# A nanobody loop on a LuxR-type helix-turn-helix domain

The surface covered by this nanobody joined a helix near the target's N-terminus to the end of another helix and the loop beyond it, mixing charged and hydrophobic side chains. The target was an HTH luxR-type domain-containing protein from Sphingobacteriaceae.

Target sequence: MPTLTKFEKLLIKKLKEGKTQREISEDFFTEGIKPHSLSSVEKHLTTLRAKFGAKTMFHLGVMVARNKAV

Starting nanobody: QVQLVESGGSLVQPGGSLRLSCAASGRTSIIKTVGWFRQAPGKEREFVAAITTSDGSTNYADSAKGRFTLSRDNTKNTVYLQMNSLKPDDTAVYYCAAAEVIIDGLNERLLDYWGQGTQVTVSS

In silico complex, binder last:
């Protein structure tokens, strides 16, 4: 289980809710969470995939769903 | 775990100044935002000011702009709120709060840690 920041946990929560990257960006903007630009969300999701060793966003989703710590 | 302790609240006359301190202890490296909120009797708690720990950028409520200055001493894990030109409307309990994410201060649900508050009273 990789060490996750609070920001990364919030990203995972949005992914589990079925949100697109654009929807995550919009939600973070509305909620006052930074960073929230689409490019920043994409960049952090790429980092998150690397932390889990996931090859795709779907693969990350499977890994996250199987890991009860997230 | 992070603990926050406020200090510096007192009684002052209109036009006076106060400096509030918020000392953080524990796992302070996870804190990304430190903010000040206040609650006057019979009113909802409101945002005053926040500072982002990584770059020192600040955000102020309209009621604080031009009168209040937020600063941070990284060596002491302490945030200061310098309040100048105080008005009776500034009378409130002032709370320090901190978040593990960068926020603009408007969403209290994202604040993970809260102090006990310090009373500021502005009266003739």
């Amino acid at each position: 289980m990789p060490t996750l920041t609070k920001f990364e946990k919030l990203l995972i929560k949005k992914l589990k809710e079925g949100k697109t990257q654009r929807e995550i960006s919009e939600d973070f903007f509305t909620e006052g969470i930074k960073p929230h630009s689409l490019s920043s969300v994409e960049k952090h999701l790429t980092t998150l995939r690397a932390k889990f060793g996931a090859k795709t966003m779907f693969h990350l989703g499977v890994m996250v769903a199987r890991n009860k710590a997230v | 775990q992070v603990q926050l302790v406020e200090s510096g609240g007192s009684l002052v006359q209109p036009g006076g100044s106060l400096r509030l301190s918020c000392a953080a202890s524990g796992r302070t490296s996870i804190i990304k935002t430190v903010g000040w909120f206040r609650q006057a009797p019979g009113k909802e708690r409101e945002f005053v000011a926040a500072i982002t720990t990584s770059d020192g950028s600040t955000n102020y409520a309209d009621s604080a702009k031009g009168r209040f200055t937020l600063s941070r001493d990284n060596t002491k894990n302490t945030v200061y709120l310098q309040m100048n030109s105080l008005k009776p409307d500034d009378t409130a309990v002032y709370y320090c709060a901190a978040a593990e994410v960068i926020i603009d201060g408007l969403n209290e649900r994202l604040l993970d840690y809260w102090g006990q508050g310090t009373q500021v009273t502005v009266s003739s």

Structures and outcomes alike were computed, so all statements about affinity are predictions without experimental support. Residues are numbered sequentially along each chain, not by an antibody scheme.

The starting binder engaged through CDR3, touching the target's helical K6 and F7 and its loop residues G32, I33 and K34. Each design was built on the best design so far and compared with it.

## Around the target's K6, and out to CDR2

The binder mutation E100→D made predicted affinity much lower. E100 had rested against the target's K6, whereas the variant had no reliable binding pose. Aspartate keeps the charge but is one methylene shorter, so reach may have mattered.

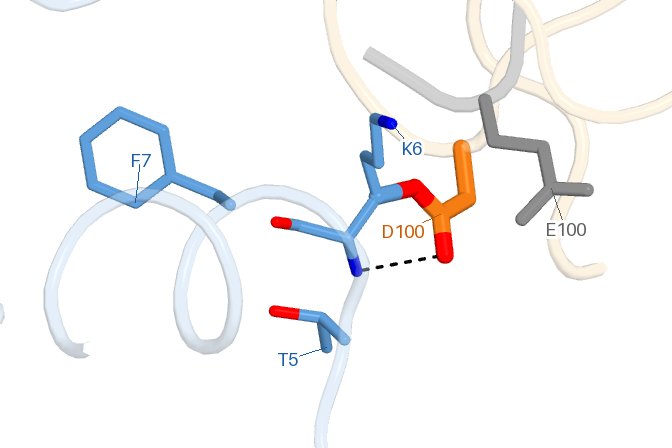
E100→D beside the target's T5, K6 and F7, with the old side chain gray, the new one orange and target residues blue. Dashes in these pictures mark polar contacts in a single prediction; the text counts only contacts that most of the models share.

With D112→Q in the binder, the modelled interface deteriorated sharply. D112 had formed a salt bridge with the target's K6, which neutral glutamine cannot reproduce. That loss plausibly explained why no dependable pose emerged.

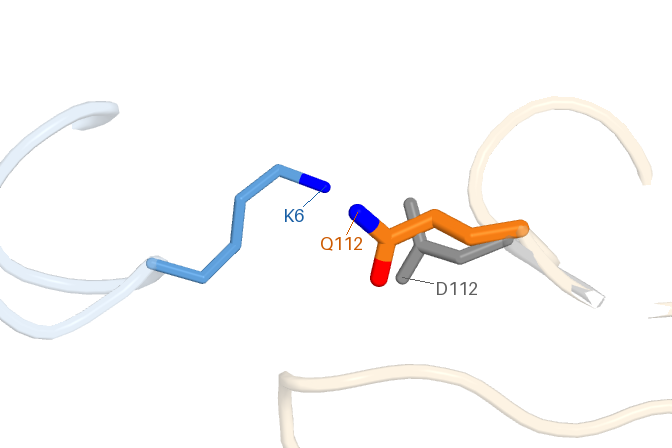
D112→Q, laid onto the earlier pose, near the target's K6.

T53→L, in the binder's CDR2, left predicted affinity essentially unchanged and was not kept. Neither side chain made steady contact with the target, so the added hydrophobic surface apparently had no partner.

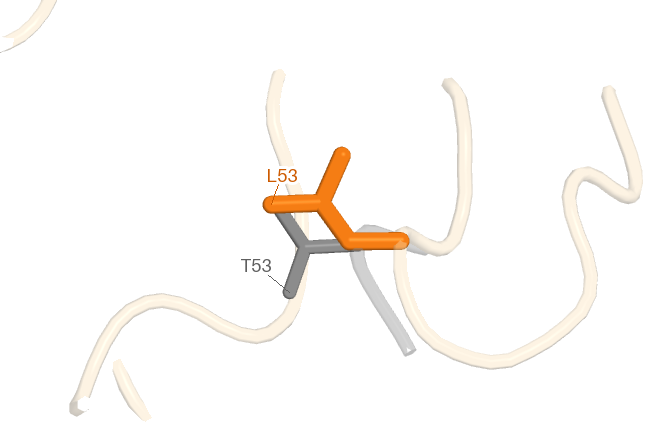
T53→L, with no target residue close enough to draw.

## CDR3 across the helices and loop

Combining V101→F, I102→L and L110→A in the binder gave far lower predicted affinity. The original side chains had packed against the target's K6 and F7, K34, and I33, respectively. The variant could not be placed with confidence, and no single mutation could be blamed.

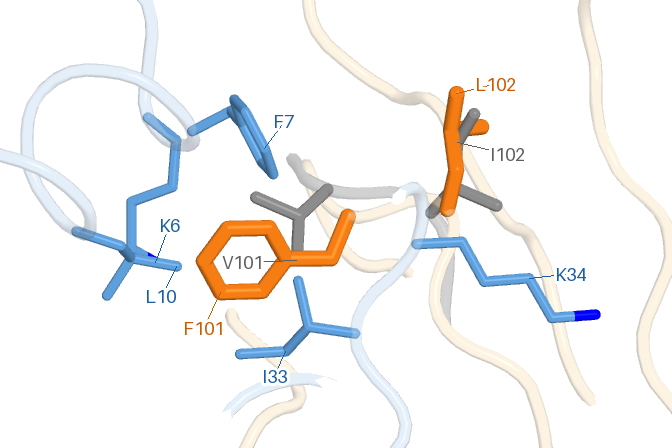
V101→F and I102→L, overlaid on the earlier pose, with the target's K6, F7, L10, I33 and K34.

The binder mutations I103→V, N107→K and D112→Y together made the modelled interface deteriorate severely. I103 and N107 had only grazed the target's G32 and E31, while D112 had paired with its K6. Removing that charge was again a suspect in the uncertain pose, although the other mutations could have contributed.

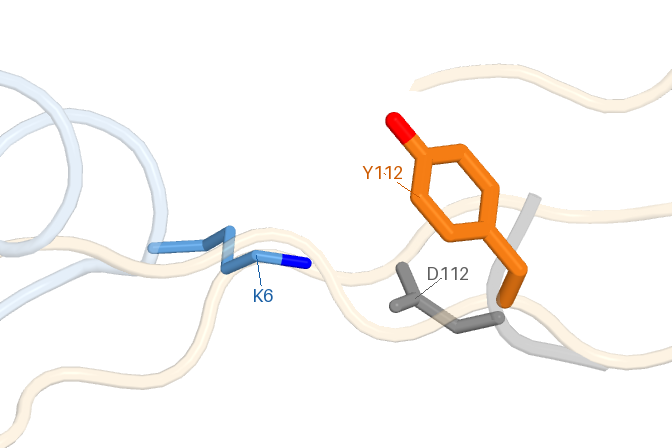
D112→Y, superposed on the earlier pose, near the target's K6.

Predicted affinity was also much lower with the binder's N107→F, and no convincing pose remained. The asparagine's faint contact with the target's E31 explained little, though a bulky ring may have suited this polar edge poorly.

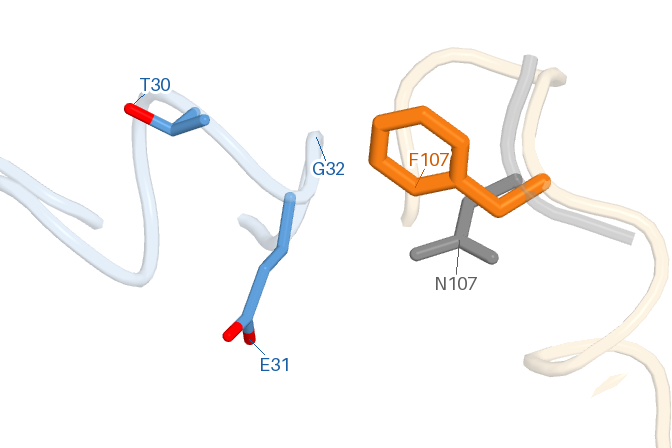
N107→F, laid onto the earlier pose, beside the target's T30, E31 and G32.

E100→S in the binder caused a steep deterioration of the modelled interface, leaving the pose unresolved. Like aspartate, serine is shorter than glutamate, which supported the idea that packing against the target's K6 needed length.

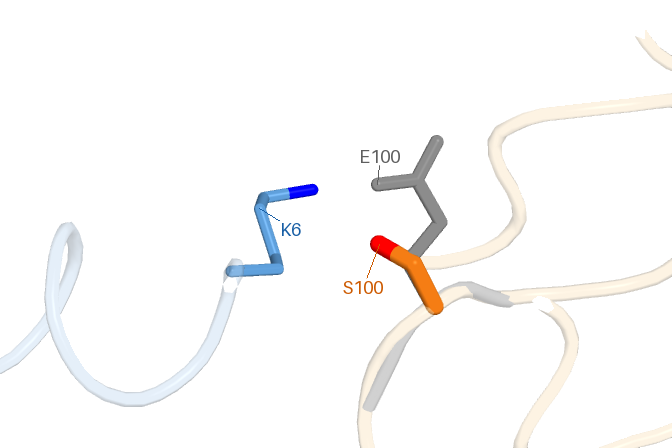
E100→S, overlaid on the earlier pose, near the target's K6.

## Facing the target's E31 and I33

The binder mutation L110→D brought far lower predicted affinity. Leucine had packed against the target's I33, but the variant found no trustworthy pose. A carboxylate would be a poor partner for isoleucine and might also be repelled by the target's nearby E31.

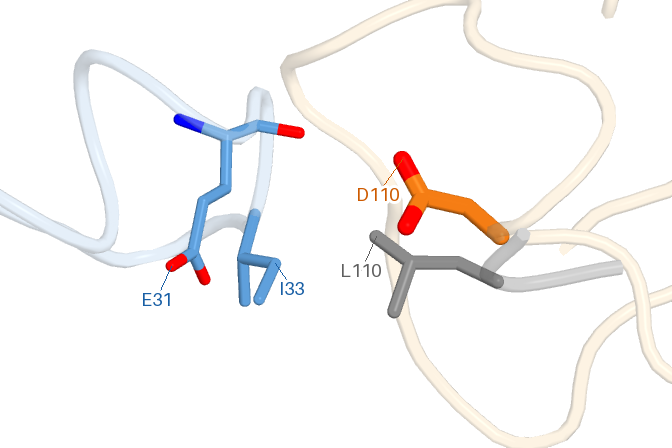
L110→D, superposed on the earlier pose, with the target's E31 and I33.

With L110→F, the modelled interface improved. Where leucine had touched only the target's I33, the ring also reached its L10 and E31, and the binder's R109 gained a salt bridge to E31. The broader nonpolar face appeared to fill this site better. This became the best design so far.

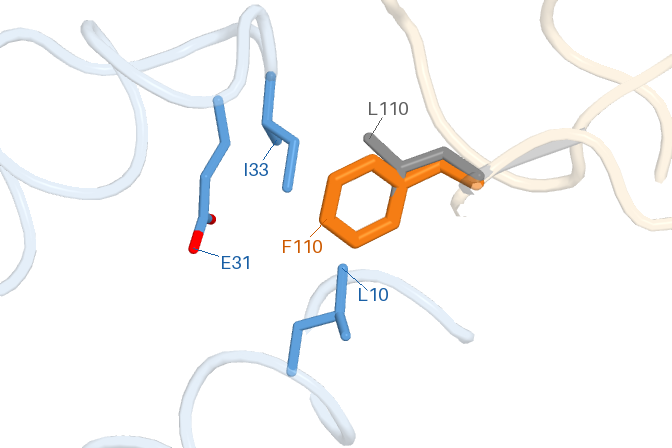
L110→F among the target's L10, E31 and I33.

## From the target's first helix to K34

Adding E100→A, V101→T and I102→Q to the F110 binder made predicted affinity much lower. The replaced residues had packed against the target's K6, F7 and K34, and the variant lacked a credible pose. Shortening one side chain and making the others polar may have eroded that packing, but the effects were inseparable.

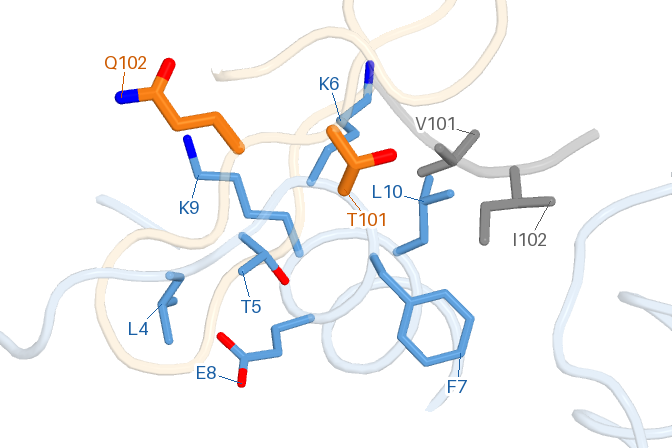
V101→T and I102→Q, laid onto the earlier pose, beside the target's L4 through L10.

The binder's I102→L alone made the modelled interface deteriorate greatly. Leucine retained both the backbone hydrogen bond and the packing with the target's K34, and the binder's V101 even gained contact with I33. The contacts did not explain the loss. Isoleucine's β-branch may have favored the extended backbone needed here.

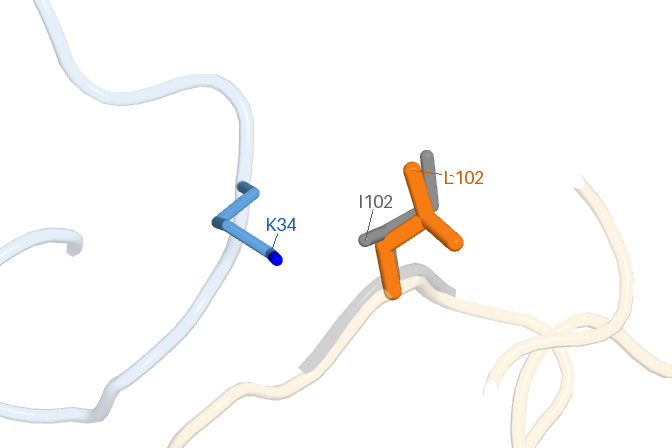
I102→L beside the target's K34.

Predicted affinity was higher with V101→L, I103→L and N107→Q together in the binder. L101 kept valine's contacts with the target's K6 and F7 and also packed on I33. L103 kept I33 but lost G32, while Q107 merely brushed T30 and E31, giving up asparagine's hydrogen bond to the E31 backbone. Elsewhere, the binder's D104 gained packing on K34 and its F110 lost L10. The longer reach of L101 may have helped, but was not tested alone. All three mutations were carried forward.

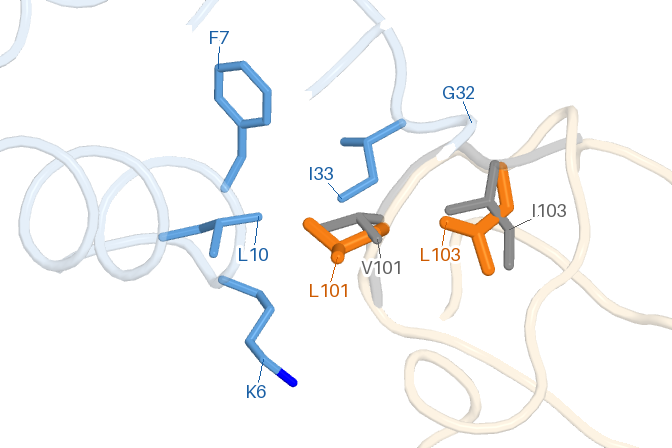
V101→L and I103→L with the target's K6, F7, L10, G32 and I33.

## Along the target's T30 to K34

Reverting the binder with F110→L gave lower predicted affinity. Contact with the target's I33 survived but packing on E31 disappeared, again suggesting that the ring's extra coverage was useful.

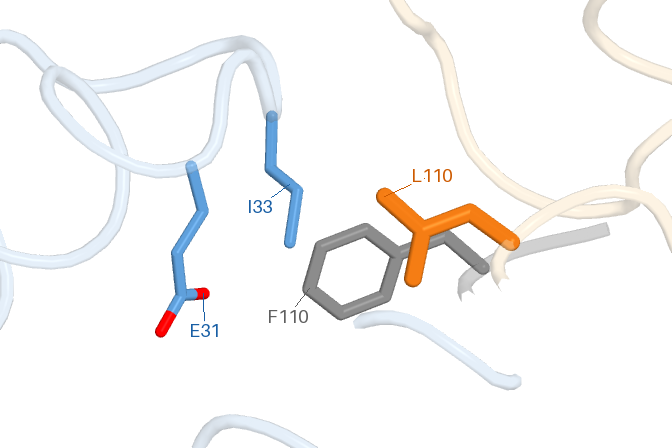
F110→L next to the target's E31 and I33.

The modelled interface deteriorated drastically with I102→G in the binder, and no reliable pose was found. Glycine can still form backbone hydrogen bonds, but it offers the target's K34 no side chain and loosens the chain. As with leucine, the restraint of a β-branch was missing.

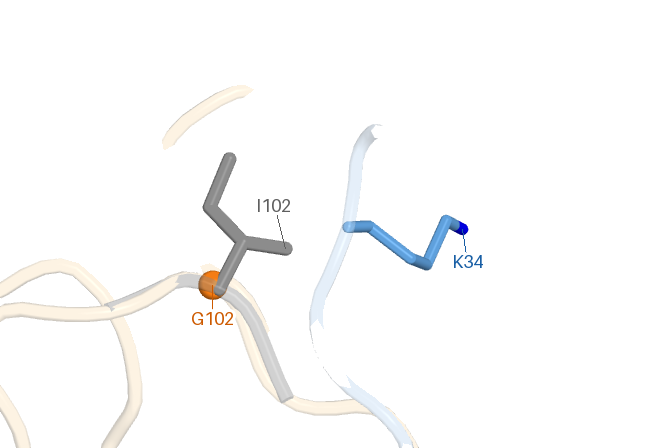
I102→G, overlaid on the earlier pose, near the target's K34.

Together, the binder's E100→D, I102→L and Q107→T made predicted affinity far lower. D100 still packed on the target's K6, and L102 kept its hydrogen bond and packing with K34. T107 lost glutamine's light touch on T30 and E31, and the binder's L101 lost I33. These changes seemed small for such a drop, but the first two mutations had each been costly alone.

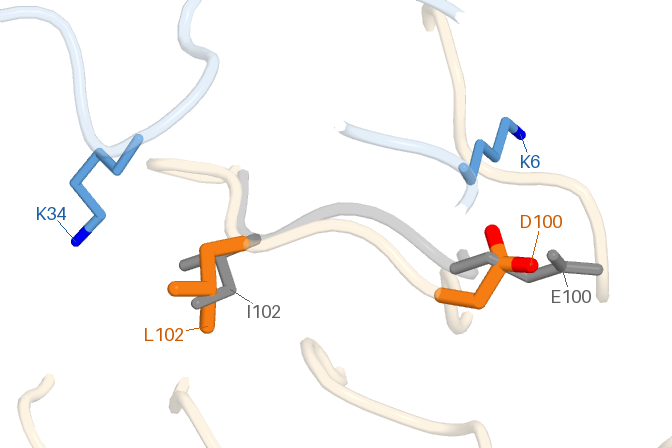
I102→L and E100→D with the target's K6 and K34.

L103→T in the binder improved the modelled interface. Leucine had packed on the target's I33, whereas threonine only skimmed G32 and I33. The binder's L101 now reached the target's L10, although its D104 lost packing on K34. A smaller side chain may have let the loop settle differently. This became the best design so far.

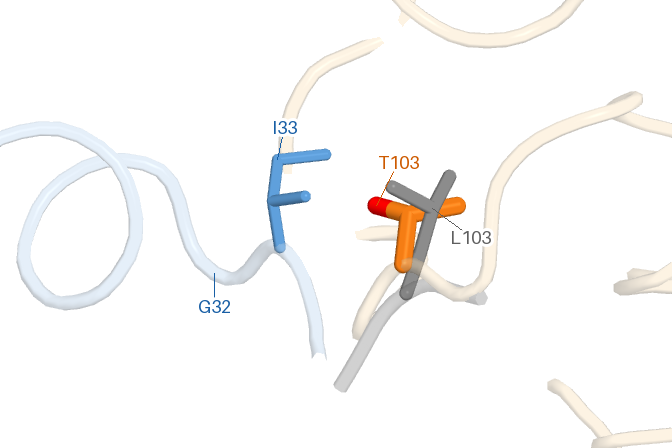
L103→T beside the target's G32 and I33.

With the binder's F110→I, predicted affinity was much lower. Isoleucine held the target's I33 but not E31, and the binder lost the R109 salt bridge to E31, L101 packing on L10 and D104 packing on G32. Its T103 and Q107 gained hydrogen bonds to the backbones of G32 and T30, and Q107 packed on E31, but these apparently could not replace the ring's support.

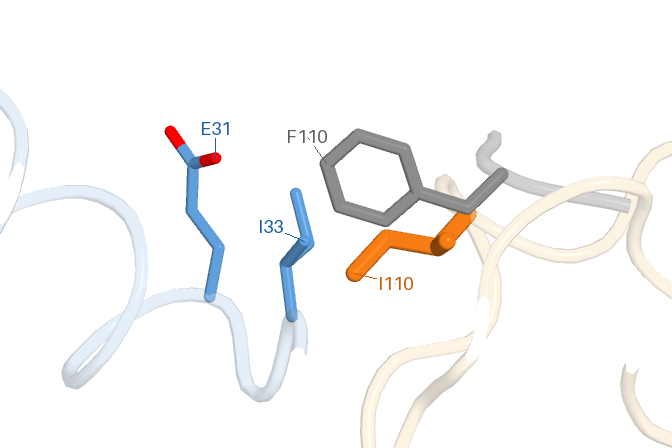
F110→I next to the target's E31 and I33.

## The assembled interface

The best design overall carried V101→L, I103→T, N107→Q and L110→F. Its predicted affinity was far higher than that of the starting nanobody, although its modelled interface was only moderately confident.

Final nanobody: QVQLVESGGSLVQPGGSLRLSCAASGRTSIIKTVGWFRQAPGKEREFVAAITTSDGSTNYADSAKGRFTLSRDNTKNTVYLQMNSLKPDDTAVYYCAAAELITDGLQERFLDYWGQGTQVTVSS

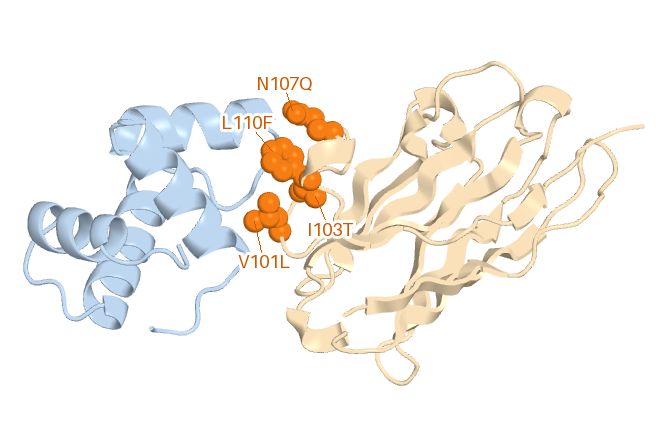
The whole final complex, with the target pale blue, the binder pale orange and side chains that differ from the start as orange spheres.

The predictions favored a hydrophobic center with charged flanks, all supplied by CDR3. At the center, the binder's L101 spanned the target's K6, F7, L10 and I33, while aromatic F110 covered E31 and I33. On one flank, the target's K6 was best served by the long side chain of E100 and a salt bridge from acidic D112. On the other, the target's E31 paired with basic R109 and took a backbone hydrogen bond from polar Q107.

Along the target's loop, the binder's I102 and D104 made backbone-to-backbone hydrogen bonds with K34 and G32. The models preferred isoleucine at 102 to either leucine or glycine, and the smaller threonine to leucine at 103. They argued against shortening binder residue 100, neutralizing 112, placing phenylalanine at 107, or exchanging the ring at 110 for an aliphatic or acidic side chain.